# Side-chain changes in an antibody Fv designed against the protease Prp

The target was the ribosomal processing cysteine protease Prp from Clostridiaceae bacterium (residues written without a prefix): MIEVRVSKWGGVCSLVVEGHAGAAPKGRDIVCAAASALVYALDGTLRAFGAVVEGGLSPGRAVIRCGDNDRVRTAFLVAAVGFAQLQASYPQFVRASFEGLSC

The starting Fv (heavy chain H: and light chain L:, each numbered sequentially) was: VH: QVQLVQSGAEVKKPGASVKVSCKASGYNFTDTSMHWVRQAPGQGLEWMGETDTSNGKTTYNEKFKGKATMTRDTSTSTAYMELSSLRSEDTAVYYCTITNENYLALAYWGQGTLVTVSS VL: DIVMTQTPLSLSVTPGQPASISCRSSQSLELSEGSYLLEWYLQKPGQSPKLLIYKASNRASGVPDRFSGSGSGTGFTLKISRVEAEDVGVYYCFQLLKPPGTFGGGTKLEIK

Predicted starting complex, target first:
């Protein structure tokens, strides 16, 4: 199970992704691959903005936190929508929650 | 240069309402939430809530739900806080404040608005 | 709600001597690995609060280097290496990690 939390509050946008989908063996797990792509796309976009990014990416856990502004909030919304769609397609493997962001 | 300029002091009678304004300049107003902080005479600081200025959604401290209404007008870059059914215990200085995105901290403060409730 | 407890309630210091103010939170203020979302403010008489320290240990722009913050988890300290007359006021710790935002009760600093 991949657990995803996307939130915005107190001037901070946050993404926390934990766990593994277990939909297939490592290297063939399309659910884990899709989740990783969303995480890396968010991280890369924020760094391309020159934003200060808090957190870290490690096996089984990703934390991305960033000070809020229009561009940062938009990047987090893209990730949130992506995880909402992933949850809709793979509810046995992905659980996502959203707070302070509309998707 | 970030600047938050609040409306002037108010004297009100119990049962009235008051609307405090906070005009923002020097940054993109919809970038960050507007926070409100109260300080009763001789007392400490209390966080009242925040408004996401991009969409108008407000998160209230439960203590002030039903007492305070926080809004904003993006066309004038102005946030508002309205206090209803005023009582003497609502006498306080009210501050607007925003975070600095790099500090993740309330780095910019308005000058404060004294609201006095007396009969 | 995260409860923020400051000690002492007041502090009387001879100019040039050090001062230390404690803040304890009822929950961890960890934002990310080794980073804590704990702020310190000074409010001088008749003025708005001014940010001194962000993320527990970083001085805001324009804050003298005699101010330093430290701590982790639930325990944090603000230190003033040499108190000056201009440091008089009330010091507050604050967290905005989890709603609602909460301040400590304040520590009044006076000159002996």

All structures and binding outcomes described here were computed, and none was measured.

## 1. Variant H:L104->Y / L:S32->E

In the starting design, H:L104 packed against V12, and L:S32 hydrogen-bonded to E54. Following H:L104->Y / L:S32->E, predicted binding was greatly reduced. No reliable complex emerged, so crowding by the tyrosine and repulsion between the glutamate and E54 remained conjectures.

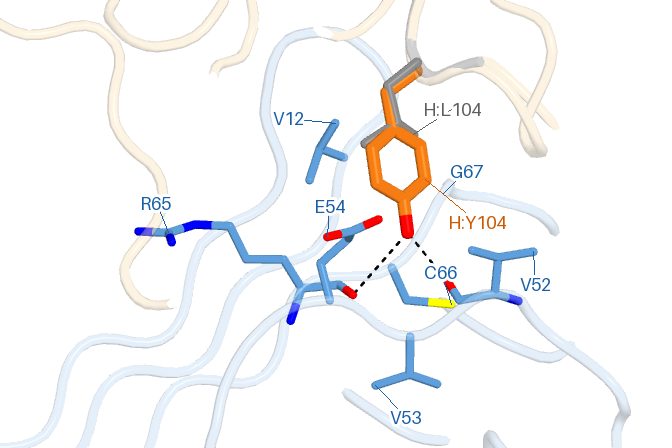
H:L104->Y near V12, E54 and R65, with the old side chain gray, the new one orange and target residues blue. Each close-up shows one of several predicted models, with close polar atoms joined by dashes; the discussion ignores those that don't recur across predictions.

## 2. Variant H:K57->R / L:L31->W

H:K57 grazed G100, while L:L31 lay against E54 and R65 and hydrogen-bonded to R65 through its own backbone. Applied to the parent sequence, H:K57->R / L:L31->W strongly disfavored modelled binding. The Fv could not be placed with confidence. Enlarging the already engaged leucine seemed the likelier cause, although neither change was isolated.

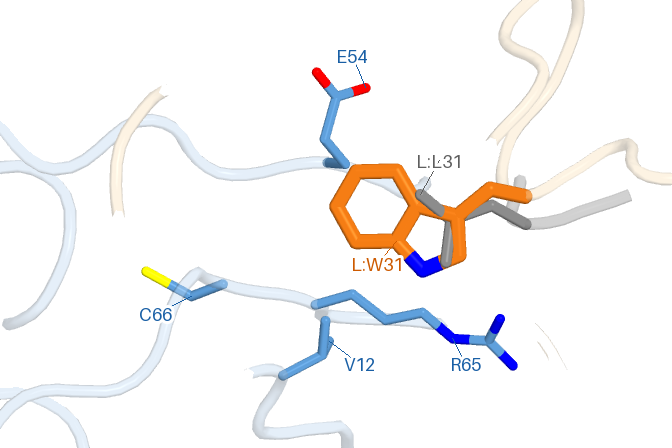
L:L31->W with V12, E54, R65 and C66.

## 3. Variant H:E101->W

H:E101, in CDR-H3, rested on G67 and hydrogen-bonded to N69. Judged by the prediction, H:E101->W was a large loss for binding. The new contacts could not be established, but in this setting the rigid indole may have fitted poorly where a flexible, polar side chain had been.

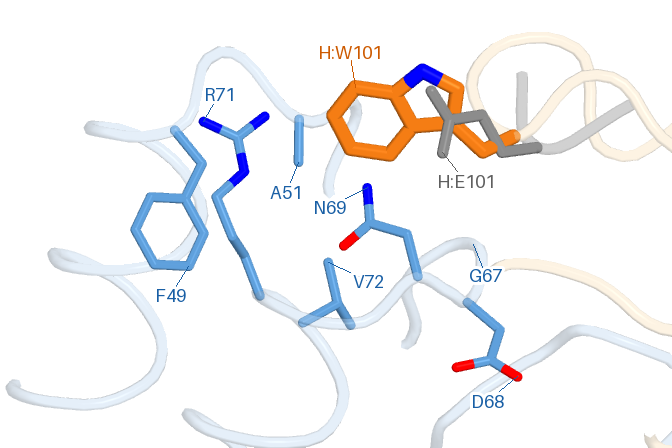
H:E101->W with A51, G67, D68 and N69.

## 4. Variant H:T59->K

H:T59, in CDR-H2, had no consistent contact with the target. Following H:T59->K, predicted binding was enhanced, and this variant became the parent sequence. The lysine lay against W9 and formed a salt bridge with E99. Its length probably served both partners, offering methylene groups to the aromatic ring and a positive tip to the carboxylate.

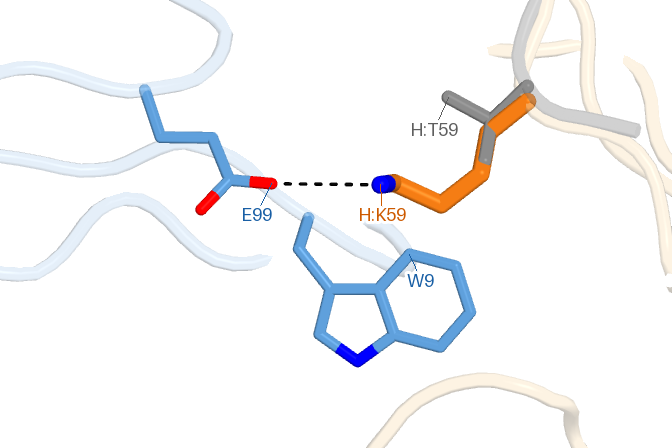
H:T59->K with W9 and E99.

## 5. Variant H:E101->W / L:L37->I

H:E101 contacted G67 and N69, whereas L:L37 had no regular partner. Applied to the parent sequence, H:E101->W / L:L37->I strongly disfavored computed binding. The model gave no dependable arrangement, and the resemblance to variant 3 suggested that the tryptophan was again poorly accommodated.

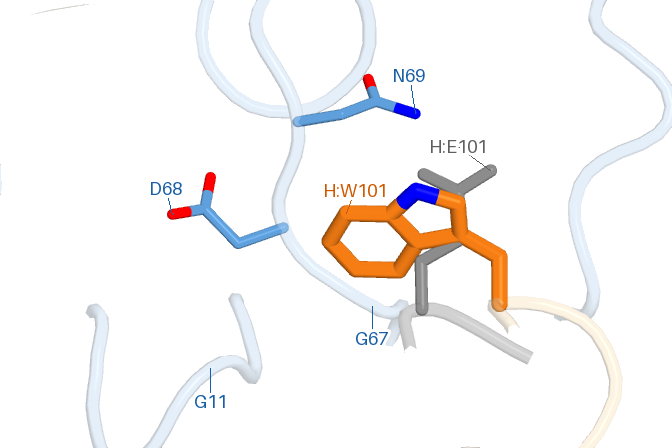
H:E101->W with G11, G67, D68 and N69.

## 6. Variant H:T99->H / L:S35->W

H:T99 lightly touched G10 and G11, and L:S35 hydrogen-bonded to E54. In the model, H:T99->H / L:S35->W was a large loss for binding. With no trustworthy structure, the cause stayed open: histidine may have crowded the glycine loop, or tryptophan may have disrupted the contact with E54.

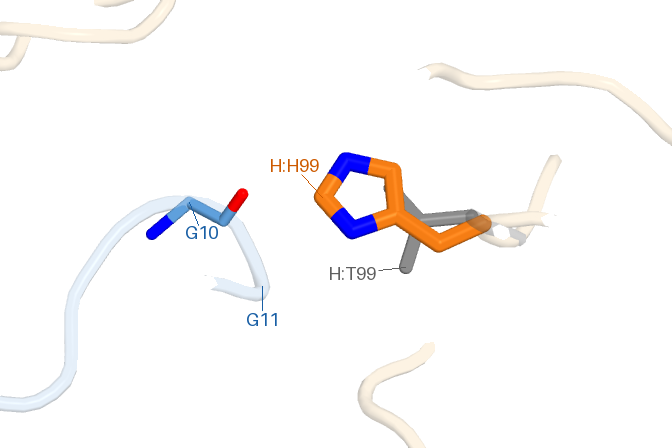
H:T99->H beside G10 and G11.

## 7. Variant H:T32->S / H:K59->T

H:T32 grazed D68, while H:K59 engaged W9 and E99. Following H:T32->S / H:K59->T, predicted binding was reduced. The serine made no lasting contact, and the restored threonine packed against W9 but could not form the salt bridge. Together with variant 4, this pointed to the value of pairing with E99, though the serine may also have contributed.

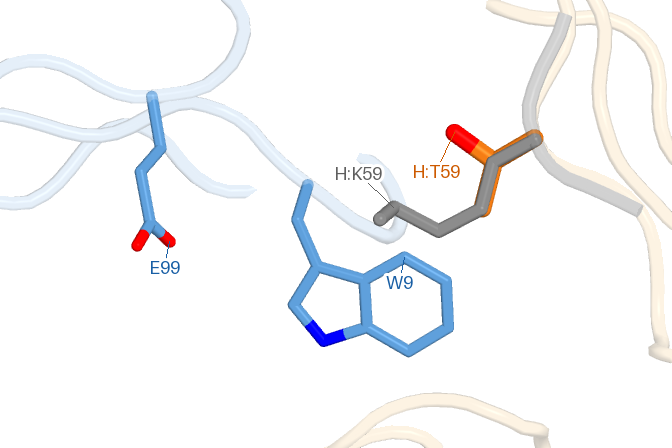
H:K59->T with W9 and E99.

## 8. Variant H:E50->T / H:E101->W

H:E50 packed against W9 and hydrogen-bonded to the G10 backbone, while H:E101 contacted G67 and N69. Applied to the parent sequence, H:E50->T / H:E101->W favored modelled binding, and both changes were retained.

H:T50 rested on G10, and H:W101 covered G67 and hydrogen-bonded to the D68 backbone. H:S33 and H:H35 gained hydrogen bonds to the backbones of G11 and G10, respectively, while H:N28, H:T30 and H:D31 lost theirs to D70. The shorter residue at H:50 may have let the glycine loop settle differently, accommodating a tryptophan that had fared badly before. H:E50->T was not tested alone, however.

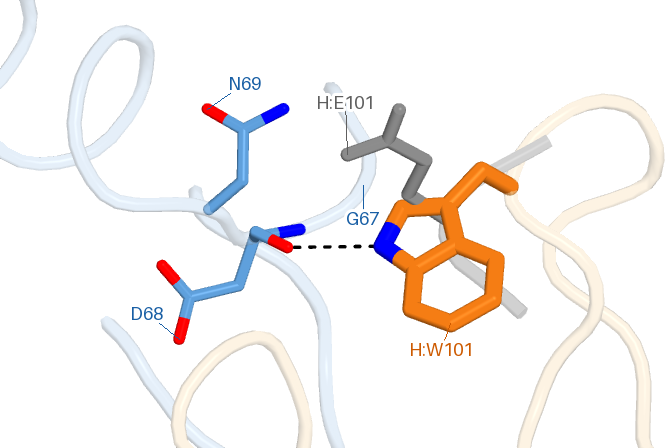
H:E101->W with G67, D68 and N69.

## 9. Variant H:S54->Q / L:L37->I

H:S54 hydrogen-bonded to K8, and L:L37 now grazed E54 and R65. On the computed evidence, H:S54->Q / L:L37->I was a gain for binding, and both changes were carried forward. Glutamine kept the bond to K8 and also reached R73, while neighboring H:N55 gained a hydrogen bond to the G100 backbone. The isoleucine remained peripheral, making glutamine's longer reach a plausible but unproven explanation.

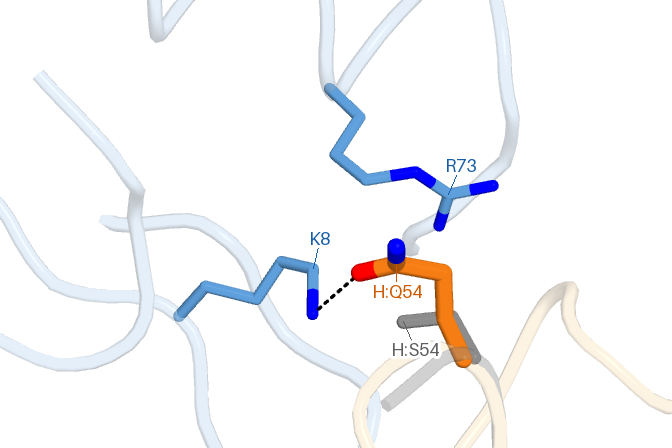
H:S54->Q with K8 and R73.

## 10. Variant H:S33->Y / H:W101->E

H:S33 hydrogen-bonded to the backbones of G10 and G11, and H:W101 engaged G67 and D68. Following H:S33->Y / H:W101->E, predicted binding was sharply reduced. No credible complex was obtained. Tyrosine was probably too large to sit against the glycine loop, although its effect could not be separated from the removal of tryptophan.

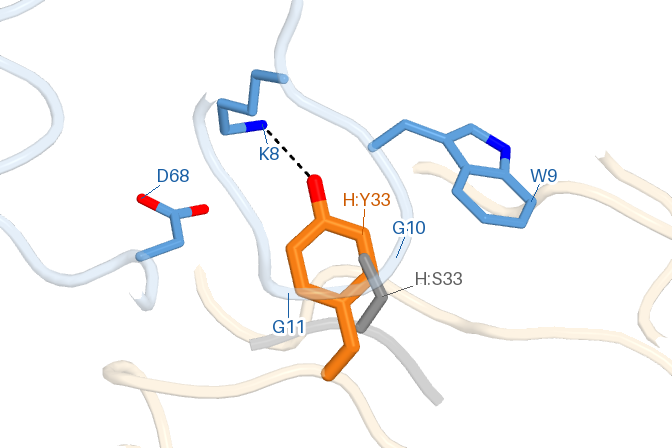
H:S33->Y with K8, W9, G10, G11 and D68.

## 11. Variant H:N102->I / H:Y103->K

H:N102 lay against V52, and H:Y103 only brushed E54. Applied to the parent sequence, H:N102->I / H:Y103->K strongly disfavored predicted binding. The new residues kept the same partners, so local contacts did not explain the result. Elsewhere, H:S33 lost its hydrogen bonds to the glycine loop and H:W101 its packing against G67, suggesting that an altered CDR-H3 had shifted the interface.

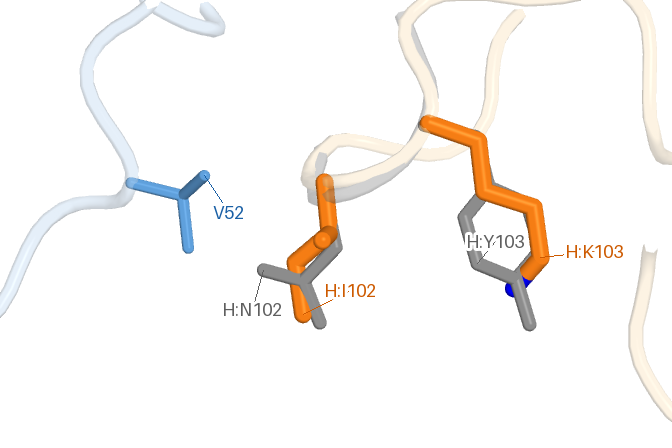
H:N102->I / H:Y103->K with V52.

## 12. Variant H:D31->T / H:L104->P

H:D31 packed against N69 and formed a salt bridge with R73, while H:L104 sat among V12, E54, R65 and C66. As modelled, H:D31->T / H:L104->P was a major loss for binding. Threonine made only glancing contacts, proline exchanged R65 and C66 for G67, and H:S33 lost its bonds to G10 and G11. Either the missing charge or proline's constraint on the CDR-H3 backbone could have been responsible.

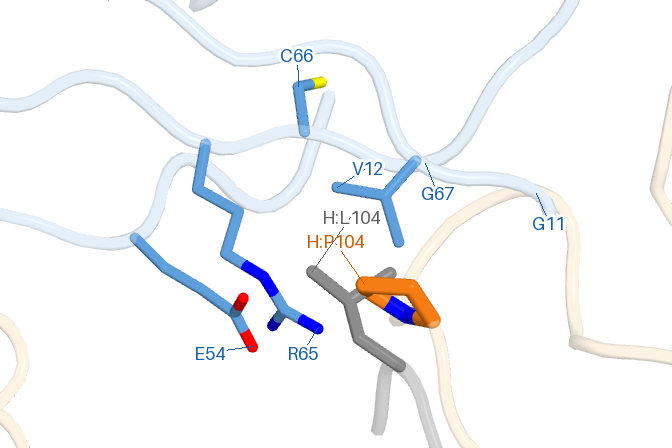
H:L104->P with V12, E54, R65, C66 and G67.

## 13. Variant H:Q54->D / H:W101->D

H:Q54 contacted K8 and R73, and H:W101 contacted G67 and the D68 backbone. Following H:Q54->D / H:W101->D, predicted binding was essentially unaltered, and the parent sequence was kept. H:D54 formed salt bridges with K8 and R73, while H:D101 stayed on G67 without bonding to D68. The new charge pairs may have offset that loss and those of the H:D31 bridge to R73 and the H:N102 contact with V52.

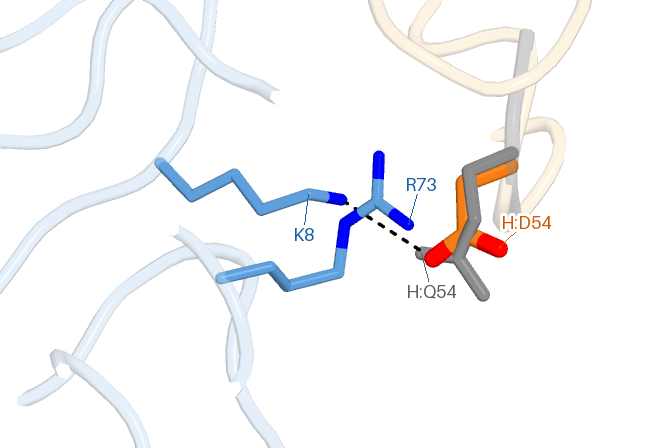
H:Q54->D with K8 and R73.

## 14. Variant H:T32->V

H:T32 made only faint contact with G11 and D68. Applied to the parent sequence, H:T32->V strongly disfavored computed binding. Valine found no stable partner. Although H:W101 and L:L31 gained contacts, the polar links from H:D31 to R73, H:S33 to G10 and H:N55 to G100 disappeared. Because valine is close to threonine in shape, the result suggested that the hydroxyl helped to organize CDR-H1.

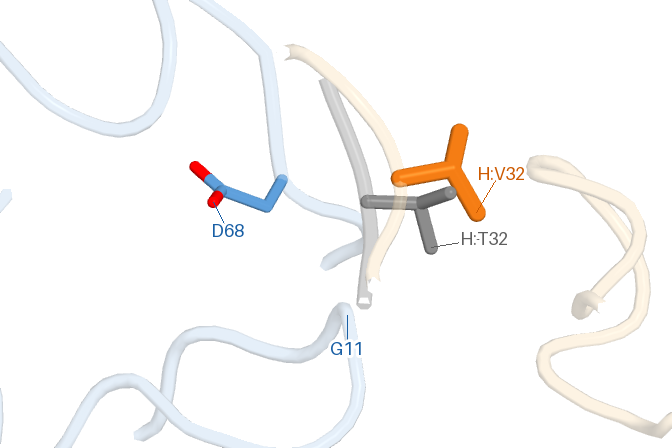
H:T32->V with G11 and D68.

## 15. Variant H:S33->D / H:W101->E

H:S33 bonded to the G10 and G11 backbones, and H:W101 to that of D68 while covering G67. By the model's account, H:S33->D / H:W101->E was a large loss for binding. Aspartate preserved the glycine bonds and paired with K8, but it approached the like-charged D68, and H:Q54 traded its hydrogen bond to K8 for one to R73. Glutamate merely skimmed G67 and N69. Repulsion and lost packing plausibly outweighed the added salt bridge.

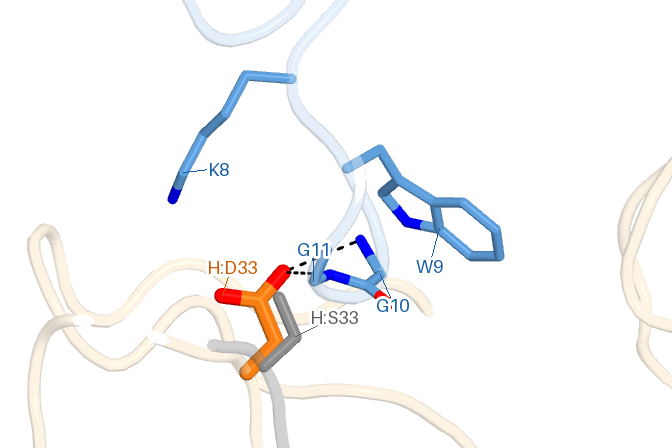
H:S33->D with K8, W9, G10 and G11.

## 16. Variant H:N55->D / H:T99->S

H:N55 hydrogen-bonded to the G100 backbone, and H:T99 grazed G10 and G11. Following H:N55->D / H:T99->S, predicted binding was about the same, and neither change was retained. Aspartate formed a salt bridge with K8 instead, serine kept the light glycine contacts, and H:L104 no longer packed against V12. One polar interaction appeared to have replaced another of similar value.

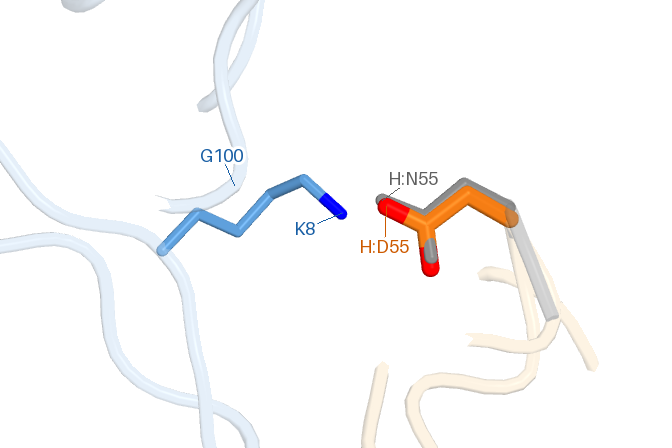
H:N55->D with K8 and G100.

## The resulting design and the preferences of Prp

The best design was variant 9, which carried H:E50->T / H:S54->Q / H:T59->K / H:E101->W / L:L37->I. It was predicted to bind far better than the starting Fv, with moderate confidence in the modelled interface.

Its sequence was: VH: QVQLVQSGAEVKKPGASVKVSCKASGYNFTDTSMHWVRQAPGQGLEWMGTTDTQNGKTKYNEKFKGKATMTRDTSTSTAYMELSSLRSEDTAVYYCTITNWNYLALAYWGQGTLVTVSS VL: DIVMTQTPLSLSVTPGQPASISCRSSQSLELSEGSYILEWYLQKPGQSPKLLIYKASNRASGVPDRFSGSGSGTGFTLKISRVEAEDVGVYYCFQLLKPPGTFGGGTKLEIK

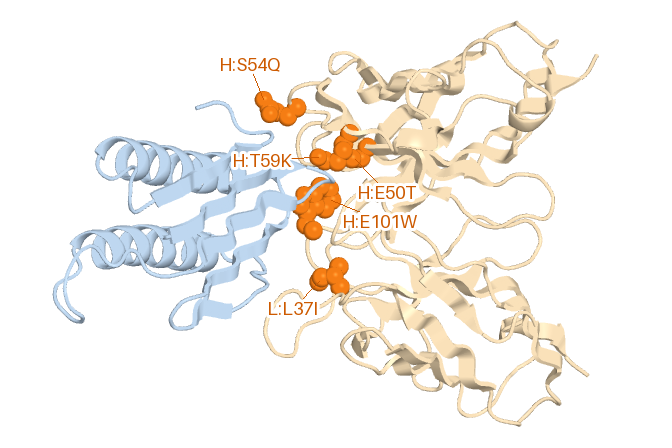
The final complex, with Prp pale blue, the Fv pale orange and the side chains that differ from the start as orange spheres.

The predictions favored small polar side chains against the target's glycine loop, with H:S33 bonding to its backbone alongside H:H35, and H:T50 resting on G10. They also favored lysine at H:59 to span W9 and E99, and either glutamine or, in the pairing tested, aspartate at H:54 facing K8 and R73. Tryptophan at H:101, over G67, was favored only in the company of H:T50. The preferred design kept the hydroxyl of H:T32, the acidic H:D31 and H:D52 opposite R73 and K8, the basic L:K55 opposite E54, and leucines at H:104 and L:31 against the strand carrying R65.

The predictions argued against valine at H:32. Less directly, since the changes came in pairs, they also argued against aromatic bulk at H:33, H:99, H:104, L:31 or L:35, acids at H:33 or L:32, proline at H:104, and isoleucine with lysine at H:102 and H:103.